Researcher: This site on the ribonucleotide reductase stimulatory protein from Bacillaceae mixes charged side chains, exposed loop backbone and hydrophobic groups. How can an antibody satisfy the polar parts while covering the greasy ones?

The target sequence is: MKILFDSRTGNVKRFTEKLPFECEQITESSCVDEPYVLLTYTTGFGDLSPRTRQFLESNHRWLVAVAASGNRIWGDRFARSADLIATMYHVPILHKFELSGTATDVAHFIQEVHSIDNTNAKLSTKVGSA

The starting Fv is: VH: EVQLVQSGAEVKKPGSSVKVSCKASGGSFSNSLISWVRQAPGQGLEWMGAIVHILGKTNYAQKFQGRVTITADESTSTAYMELSSLRSEDTAVYYCARQELEEDGEWYWGQGTLVTVSS VL: NFMLTQPHSVSESPGKTVTISCTRSSGNIGDDNYQWYQQRPGSAPTTVIYENDKRPSGVPDRFSGSIDSSSNSASLTISGLKTEDEADYYCQSFEVISLRLIFGGGTKLTVL

Predicted structure:
Amino acid sequence: MKILFDSRTGNVKRFTEKLPFECEQITESSCVDEPYVLLTYTTGFGDLSPRTRQFLESNHRWLVAVAASGNRIWGDRFARSADLIATMYHVPILHKFELSGTATDVAHFIQEVHSIDNTNAKLSTKVGSA
Amino acid sequence: EVQLVQSGAEVKKPGSSVKVSCKASGGSFSNSLISWVRQAPGQGLEWMGAIVHILGKTNYAQKFQGRVTITADESTSTAYMELSSLRSEDTAVYYCARQELEEDGEWYWGQGTLVTVSS
Amino acid sequence: NFMLTQPHSVSESPGKTVTISCTRSSGNIGDDNYQWYQQRPGSAPTTVIYENDKRPSGVPDRFSGSIDSSSNSASLTISGLKTEDEADYYCQSFEVISLRLIFGGGTKLTVL
Repeated sequence: MKILFDSRTGNVKRFTEKLPFECEQITESSCVDEPYVLLTYTTGFGDLSPRTRQFLESNHRWLVAVAASGNRIWGDRFARSADLIATMYHVPILHKFELSGTATDVAHFIQEVHSIDNTNAKLSTKVGSA
Repeated sequence: EVQLVQSGAEVKKPGSSVKVSCKASGGSFSNSLISWVRQAPGQGLEWMGAIVHILGKTNYAQKFQGRVTITADESTSTAYMELSSLRSEDTAVYYCARQELEEDGEWYWGQGTLVTVSS
Repeated sequence: NFMLTQPHSVSESPGKTVTISCTRSSGNIGDDNYQWYQQRPGSAPTTVIYENDKRPSGVPDRFSGSIDSSSNSASLTISGLKTEDEADYYCQSFEVISLRLIFGGGTKLTVL
């Protein structure tokens, strides 16, 4: 599974560095034509980063799932960027974590990605038979 | 960049109050968590309480509940800690510490304010 | 609530490596993140490690941090010890919902 991320202060980048996956940071010119999971962060007041918003306008076709960093102090707005993306593009939320995440967050995210890889392999096999 | 500048040292009599200020620069003050920590001579760091101004949220350590009041003034980007009914054991250096609520996990410390309580 | 326990003091020679432990009394070490502060006499604490293993700008790479689930502890490791590293060191965890900072008792590092 391809993992793409958006990070401003390094928190999401640090989370990806703990993963056993190759992860790529998105840029303003990024273009993706294969299935991917997006890890992003939440701006103040529970919104998408401008870069994440712009990237998804052109690249949402292959988005499989999302995870997001936030801060629990925001209550119901905690990691709300994931909720916004899930609503806009009809994809599951794999995990919400605080700042750079804990070791427990990393373990949970790894399990969710493996579950998606299994499902996507099965779906691709079924579609290809037609 | 984030900087915190605290008010100057104070000498107080037992039973009086002290109000220490902590002026922040850089970042968004209202999106900051400001925490107050003190250190008595030769002792460790002791958490007193904190405020998140934009959420109107405060909390205090049980030891200081009823004696400490933490407030903030967004127009001056300044947080305040007021400690009442001072005793000699309140002699300490008082620190403010700041964290941005968004993706920055790093804490920034003020220079400290020595409060001496003596008769 | 949990406590963070540090050794009262550690010492080591210049050029050597020291590790300062921070043991969590209850719950799992991996359920929170940990900061480390250096405090020289007469000075405010300064961050040397945050979020377990991240160094602020200006902190030398001979400072490193880690957590270990088997010992339920966080650790600060300082390699290539210099006399300027002689200071008090505090570990800290942060409980977001209550806004509470949880400090270890501090460790005095002596460089002999």

Modeller: All structures and outcomes here are computed predictions, with no binding measurements behind them. H: and L: mark the antibody's heavy and light chains, each numbered sequentially, and target residues have no prefix. Each round modifies the working design, the best so far.

Researcher: What does L:p.Glu95Ile do in CDR-L3?

Modeller: The modelled interaction gets weaker. L:Glu95 has no stable target contact, and the variant cannot be placed reliably, so contacts don't explain the loss.

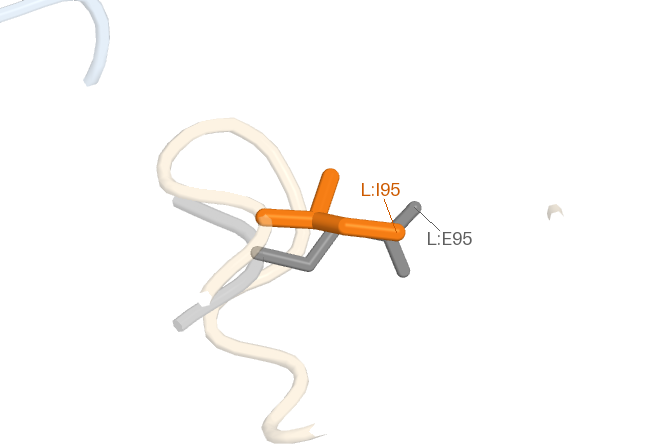
L:p.Glu95Ile has its old side chain in gray and the new in orange; target residues, blue in other close-ups, are too distant to appear. Only one of the repeated predictions is pictured each time, with dashes for its possible hydrogen bonds; the text goes by what most predictions agree on, which may be fewer bonds.

Researcher: And H:p.Asp104Ser/L:p.Gly30Asp, in CDR-H3 and CDR-L1?

Modeller: Together they weaken the predicted interaction. H:Asp104 only grazes Asn11, whereas the L:Gly30 backbone hydrogen-bonds to Thr102, Ala103 and Thr104. The variant's position is uncertain, and this round cannot separate the substitutions.

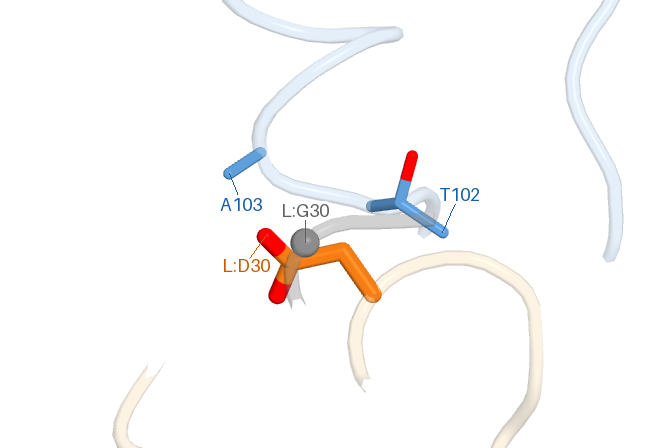
L:p.Gly30Asp is shown with target Thr102 and Ala103.

Researcher: What about L:p.Gly30Ser?

Modeller: Predicted binding is weaker, with no dependable pose. Glycine brings its backbone against the spot where a target loop enters a helix, and even a small side chain may disturb that approach.

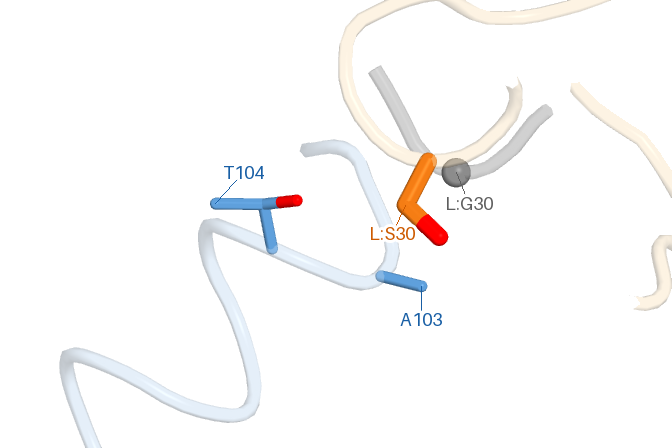
L:p.Gly30Ser appears beside target Ala103 and Thr104.

Researcher: How does L:p.Gly30Asp fare alone?

Modeller: It weakens the modelled interaction without any heavy-chain substitution. The geometry is unresolved, but aspartate plausibly brings unwelcome bulk and charge to glycine's backbone hydrogen bonds.

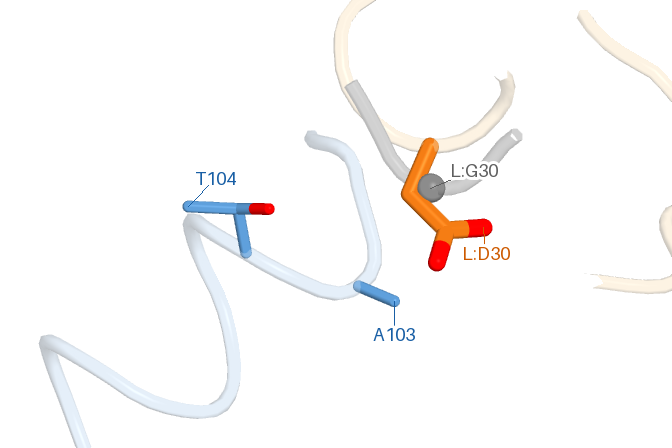
L:p.Gly30Asp is drawn with target Ala103 and Thr104.

Researcher: And L:p.Gly30Val?

Modeller: Again the computed interaction is weaker and the placement unreliable. Polar, charged and hydrophobic replacements all lose, suggesting that those hydrogen bonds depend on glycine's small size or backbone freedom.

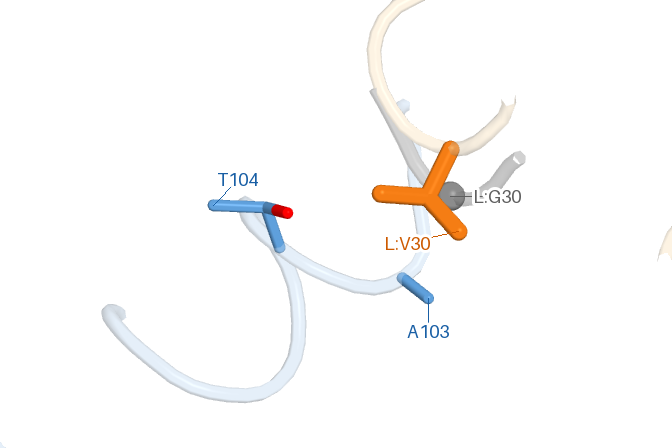
Target Ala103 and Thr104 accompany L:p.Gly30Val.

Researcher: What happens next door with L:p.Asp31Thr?

Modeller: The predicted interaction weakens. L:Asp31 hydrogen-bonds to Thr104. Threonine can hydrogen-bond too, but may lack the necessary reach or charge; there is no trustworthy pose to check.

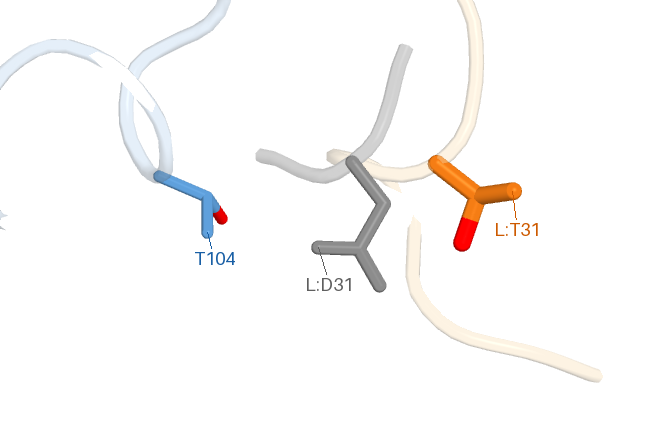
L:p.Asp31Thr is overlaid on the earlier design's pose, with target Thr104.

Researcher: What about H:p.Val52Ile in CDR-H2?

Modeller: Modelled binding becomes much weaker, so the starting Fv remains the working design. H:Val52 rests against Ile73. An extra methylene may spoil that fit, although the variant's arrangement is uncertain.

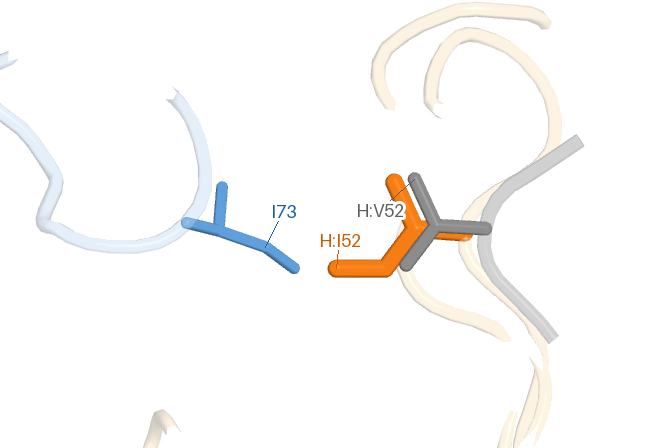
H:p.Val52Ile is superimposed on the earlier design's pose beside target Ile73.

Researcher: How does L:p.Val96Ser do in CDR-L3?

Modeller: The modelled interaction gets much stronger, and this becomes the working design. Valine lies against Arg72, Ile73 and Glu98, while serine hydrogen-bonds to Glu98. Giving that carboxylate a polar partner seems to outweigh both the lost packing and a lost hydrogen bond from the H:Leu101 backbone to Asn71.

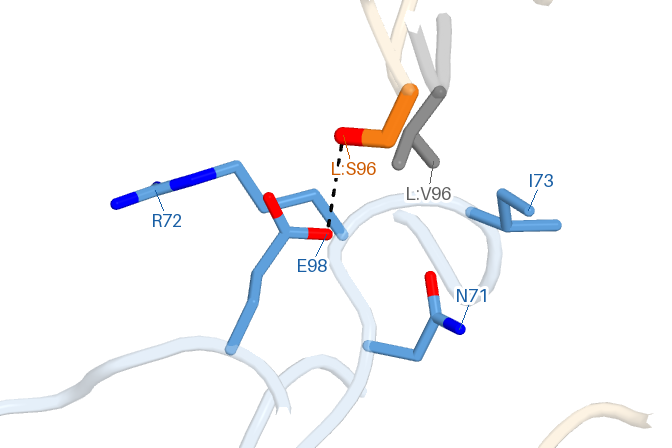
L:p.Val96Ser is shown among target Asn71, Arg72, Ile73 and Glu98.

Researcher: And H:p.Asp104Pro?

Modeller: Predicted binding weakens sharply. In the working design, H:Asp104 now forms a salt bridge with Arg14. Proline trades it for nonpolar contact with Asn11 and Leu99, while H:Leu101 regains its Asn71 bond and H:Glu103 meets Thr9. The lost charge may matter here, or proline's rigid ring may strain CDR-H3.

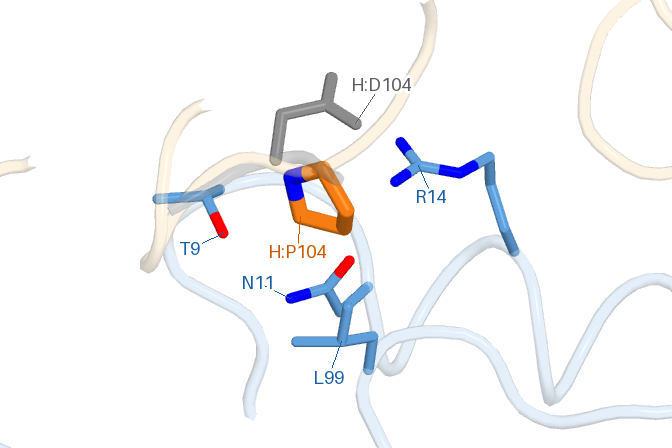
H:p.Asp104Pro appears with target Thr9, Asn11, Arg14 and Leu99.

Researcher: What follows from L:p.Ser96Asp?

Modeller: A far weaker modelled interaction, so serine stays. No reliable pose emerges, but replacing Glu98's hydrogen-bond donor with another carboxylate would be expected to cause repulsion. Polarity alone is apparently insufficient.

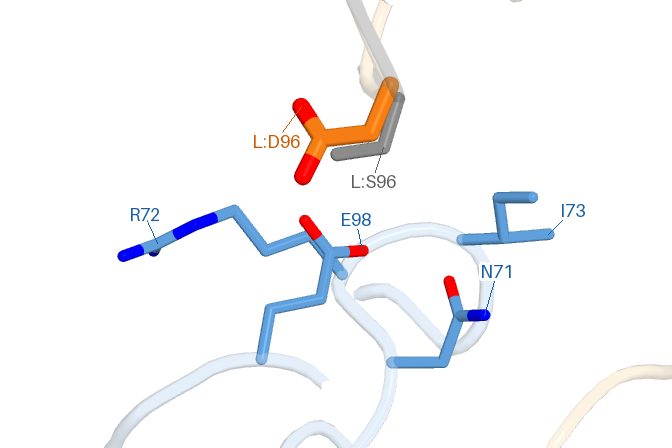
L:p.Ser96Asp is drawn among target Asn71, Arg72, Ile73 and Glu98.

Researcher: What about L:p.Lys54Gln in CDR-L2?

Modeller: It strengthens the predicted interaction and joins the working design. Lysine lies against Arg14, putting positive charges close together. Neutral glutamine keeps the contact and presumably relieves the repulsion. The H:Glu102 backbone also gains a hydrogen bond to Thr9.

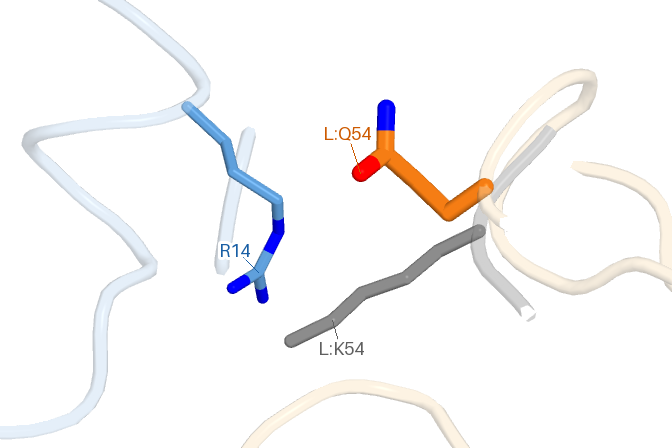
L:p.Lys54Gln is shown beside target Arg14.

Researcher: And H:p.Asp104Gly/L:p.Glu95Leu?

Modeller: The computed interaction gets stronger, and both are carried forward. By now H:Asp104 only brushes Asn11 and Arg14, and glycine only brushes Leu99. Neither L:Glu95 nor L:Leu95 holds a lasting target contact. The H:Glu102 backbone gains a hydrogen bond to Asn11, perhaps because the loop settles differently, but neither substitution can take sole credit.

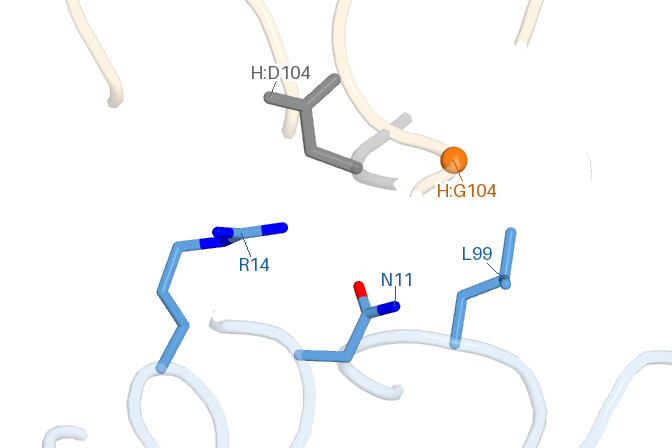
H:p.Asp104Gly appears with target Asn11, Arg14 and Leu99.

Researcher: How does H:p.Gly104Asn/L:p.Asn33Tyr compare?

Modeller: Modelled binding is weaker, so the pair is dropped. In CDR-L1, L:Asn33 hydrogen-bonds to the Gly101 backbone and touches Thr102. Tyrosine spreads further, bonding to the backbone of Glu98, Gly101 and Thr102 and contacting Leu99, while H:Asn104 makes only glancing contacts.

Elsewhere, CDR-H3 gains bonds to Arg8 but loses the H:Leu101 bond to Asn71, the H:Glu102 bond to Asn11 and the H:Glu103 contact with Thr9. That rearrangement may cost more than tyrosine adds, though either substitution could be responsible.

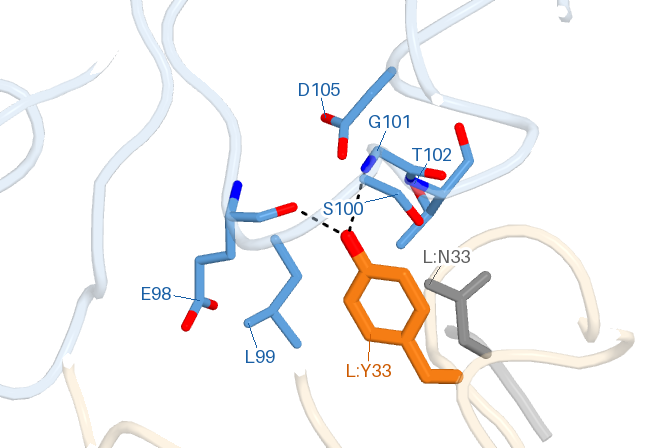
L:p.Asn33Tyr is drawn with target Glu98 through Thr102, and Asp105.

Researcher: What does H:p.Val52Phe do?

Modeller: It weakens the predicted interaction, and valine stays. Phenylalanine still meets Ile73, but H:Leu101 now merely rests against Asn71 instead of hydrogen-bonding, and the H:Glu103 backbone loses its bond to Asn11. The ring may nudge CDR-H3 out of register.

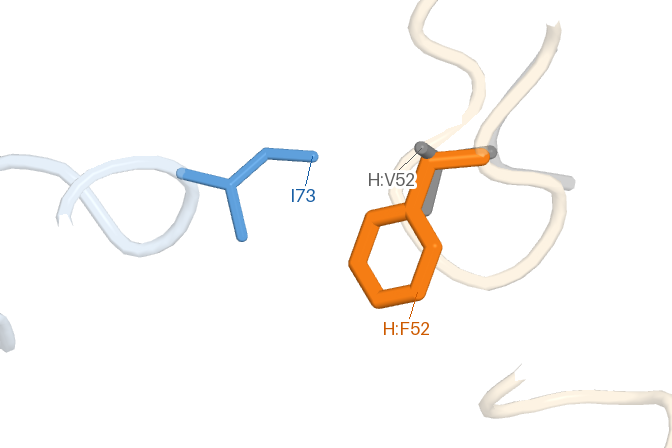
H:p.Val52Phe is shown beside target Ile73.

Researcher: And H:p.Leu55Phe/H:p.Leu101Gly, in CDR-H2 and CDR-H3?

Modeller: The modelled interaction is much weaker, and neither is kept. H:Leu55 covers Ile73 and Trp74, whereas phenylalanine shifts to Phe45 and Trp74. H:Gly101 only skims Asn71, losing the backbone hydrogen bond. H:Asn31 reaches Trp74 and H:Glu103 gains bonds to Arg8 and Thr9, but H:Glu102 loses its bond to Asn11 and L:Gly30 its bond to Ala103. This suggests a broad shift, which cannot be assigned to either substitution alone.

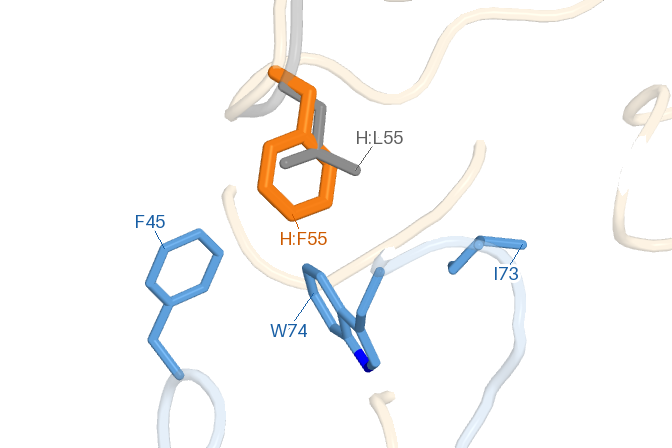
H:p.Leu55Phe appears with target Phe45, Ile73 and Trp74, the old binder overlaid on the new pose.

Researcher: What about H:p.Glu102Asp/H:p.Glu103Asp?

Modeller: Predicted binding weakens, so both glutamates stay. H:Glu102 forms a salt bridge with Arg8 and hydrogen bonds with Asn11 and Gly44, all of which aspartate scarcely reaches. H:Asp103 keeps the Thr9 contact and adds a hydrogen bond there, but lacks the backbone bond to Asn11. Charge is unchanged, so length probably matters, though the positions aren't tested separately.

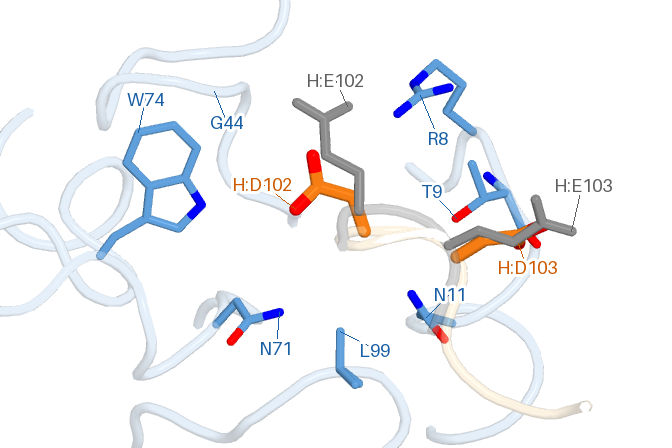
H:p.Glu102Asp/H:p.Glu103Asp is shown with target residues including Arg8, Thr9, Asn11 and Gly44.

Researcher: Which design ranks best overall?

Modeller: The one carrying H:p.Asp104Gly/L:p.Lys54Gln/L:p.Glu95Leu/L:p.Val96Ser. Its modelled interaction is much stronger than the starting Fv's, and its interface is predicted with confidence.

Its sequence is: VH: EVQLVQSGAEVKKPGSSVKVSCKASGGSFSNSLISWVRQAPGQGLEWMGAIVHILGKTNYAQKFQGRVTITADESTSTAYMELSSLRSEDTAVYYCARQELEEGGEWYWGQGTLVTVSS VL: NFMLTQPHSVSESPGKTVTISCTRSSGNIGDDNYQWYQQRPGSAPTTVIYENDQRPSGVPDRFSGSIDSSSNSASLTISGLKTEDEADYYCQSFLSISLRLIFGGGTKLTVL

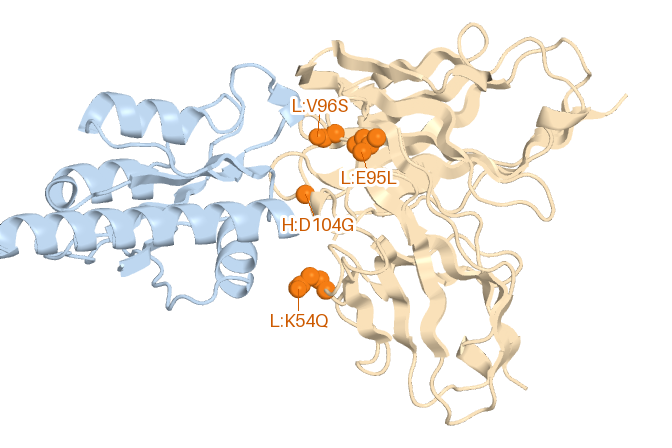
The whole final complex shows the target in pale blue, the binder in pale orange and side chains that differ from the start as orange spheres.

Researcher: So what does this target want from a binder?

Modeller: The predictions favor a small, neutral hydrogen-bond donor facing Glu98, as with L:Ser96, over valine or aspartate. Beside Arg14 they prefer neutral L:Gln54 to lysine, with L:Glu51 supplying the salt bridge. Along Gly101 to Thr104, they favor L:Gly30 for close backbone contact, supported by hydrogen bonds from L:Asp31 and L:Asn33.

Around Ile73 and Trp74, the favored design uses aliphatic H:Val52, H:Leu55 and L:Leu99, and both enlargements of that valine weaken predicted binding. In CDR-H3 it keeps H:Leu101 at Asn71 and the long acidic H:Glu102 and H:Glu103 near Arg8, Thr9 and Asn11. H:Gly104 and L:Leu95 are supported only as a pair.

The predictions argue against like charges near Arg14 or Glu98, a side chain on L:Gly30, proline in place of H:Gly104, and extra bulk that comes at the expense of backbone hydrogen bonds.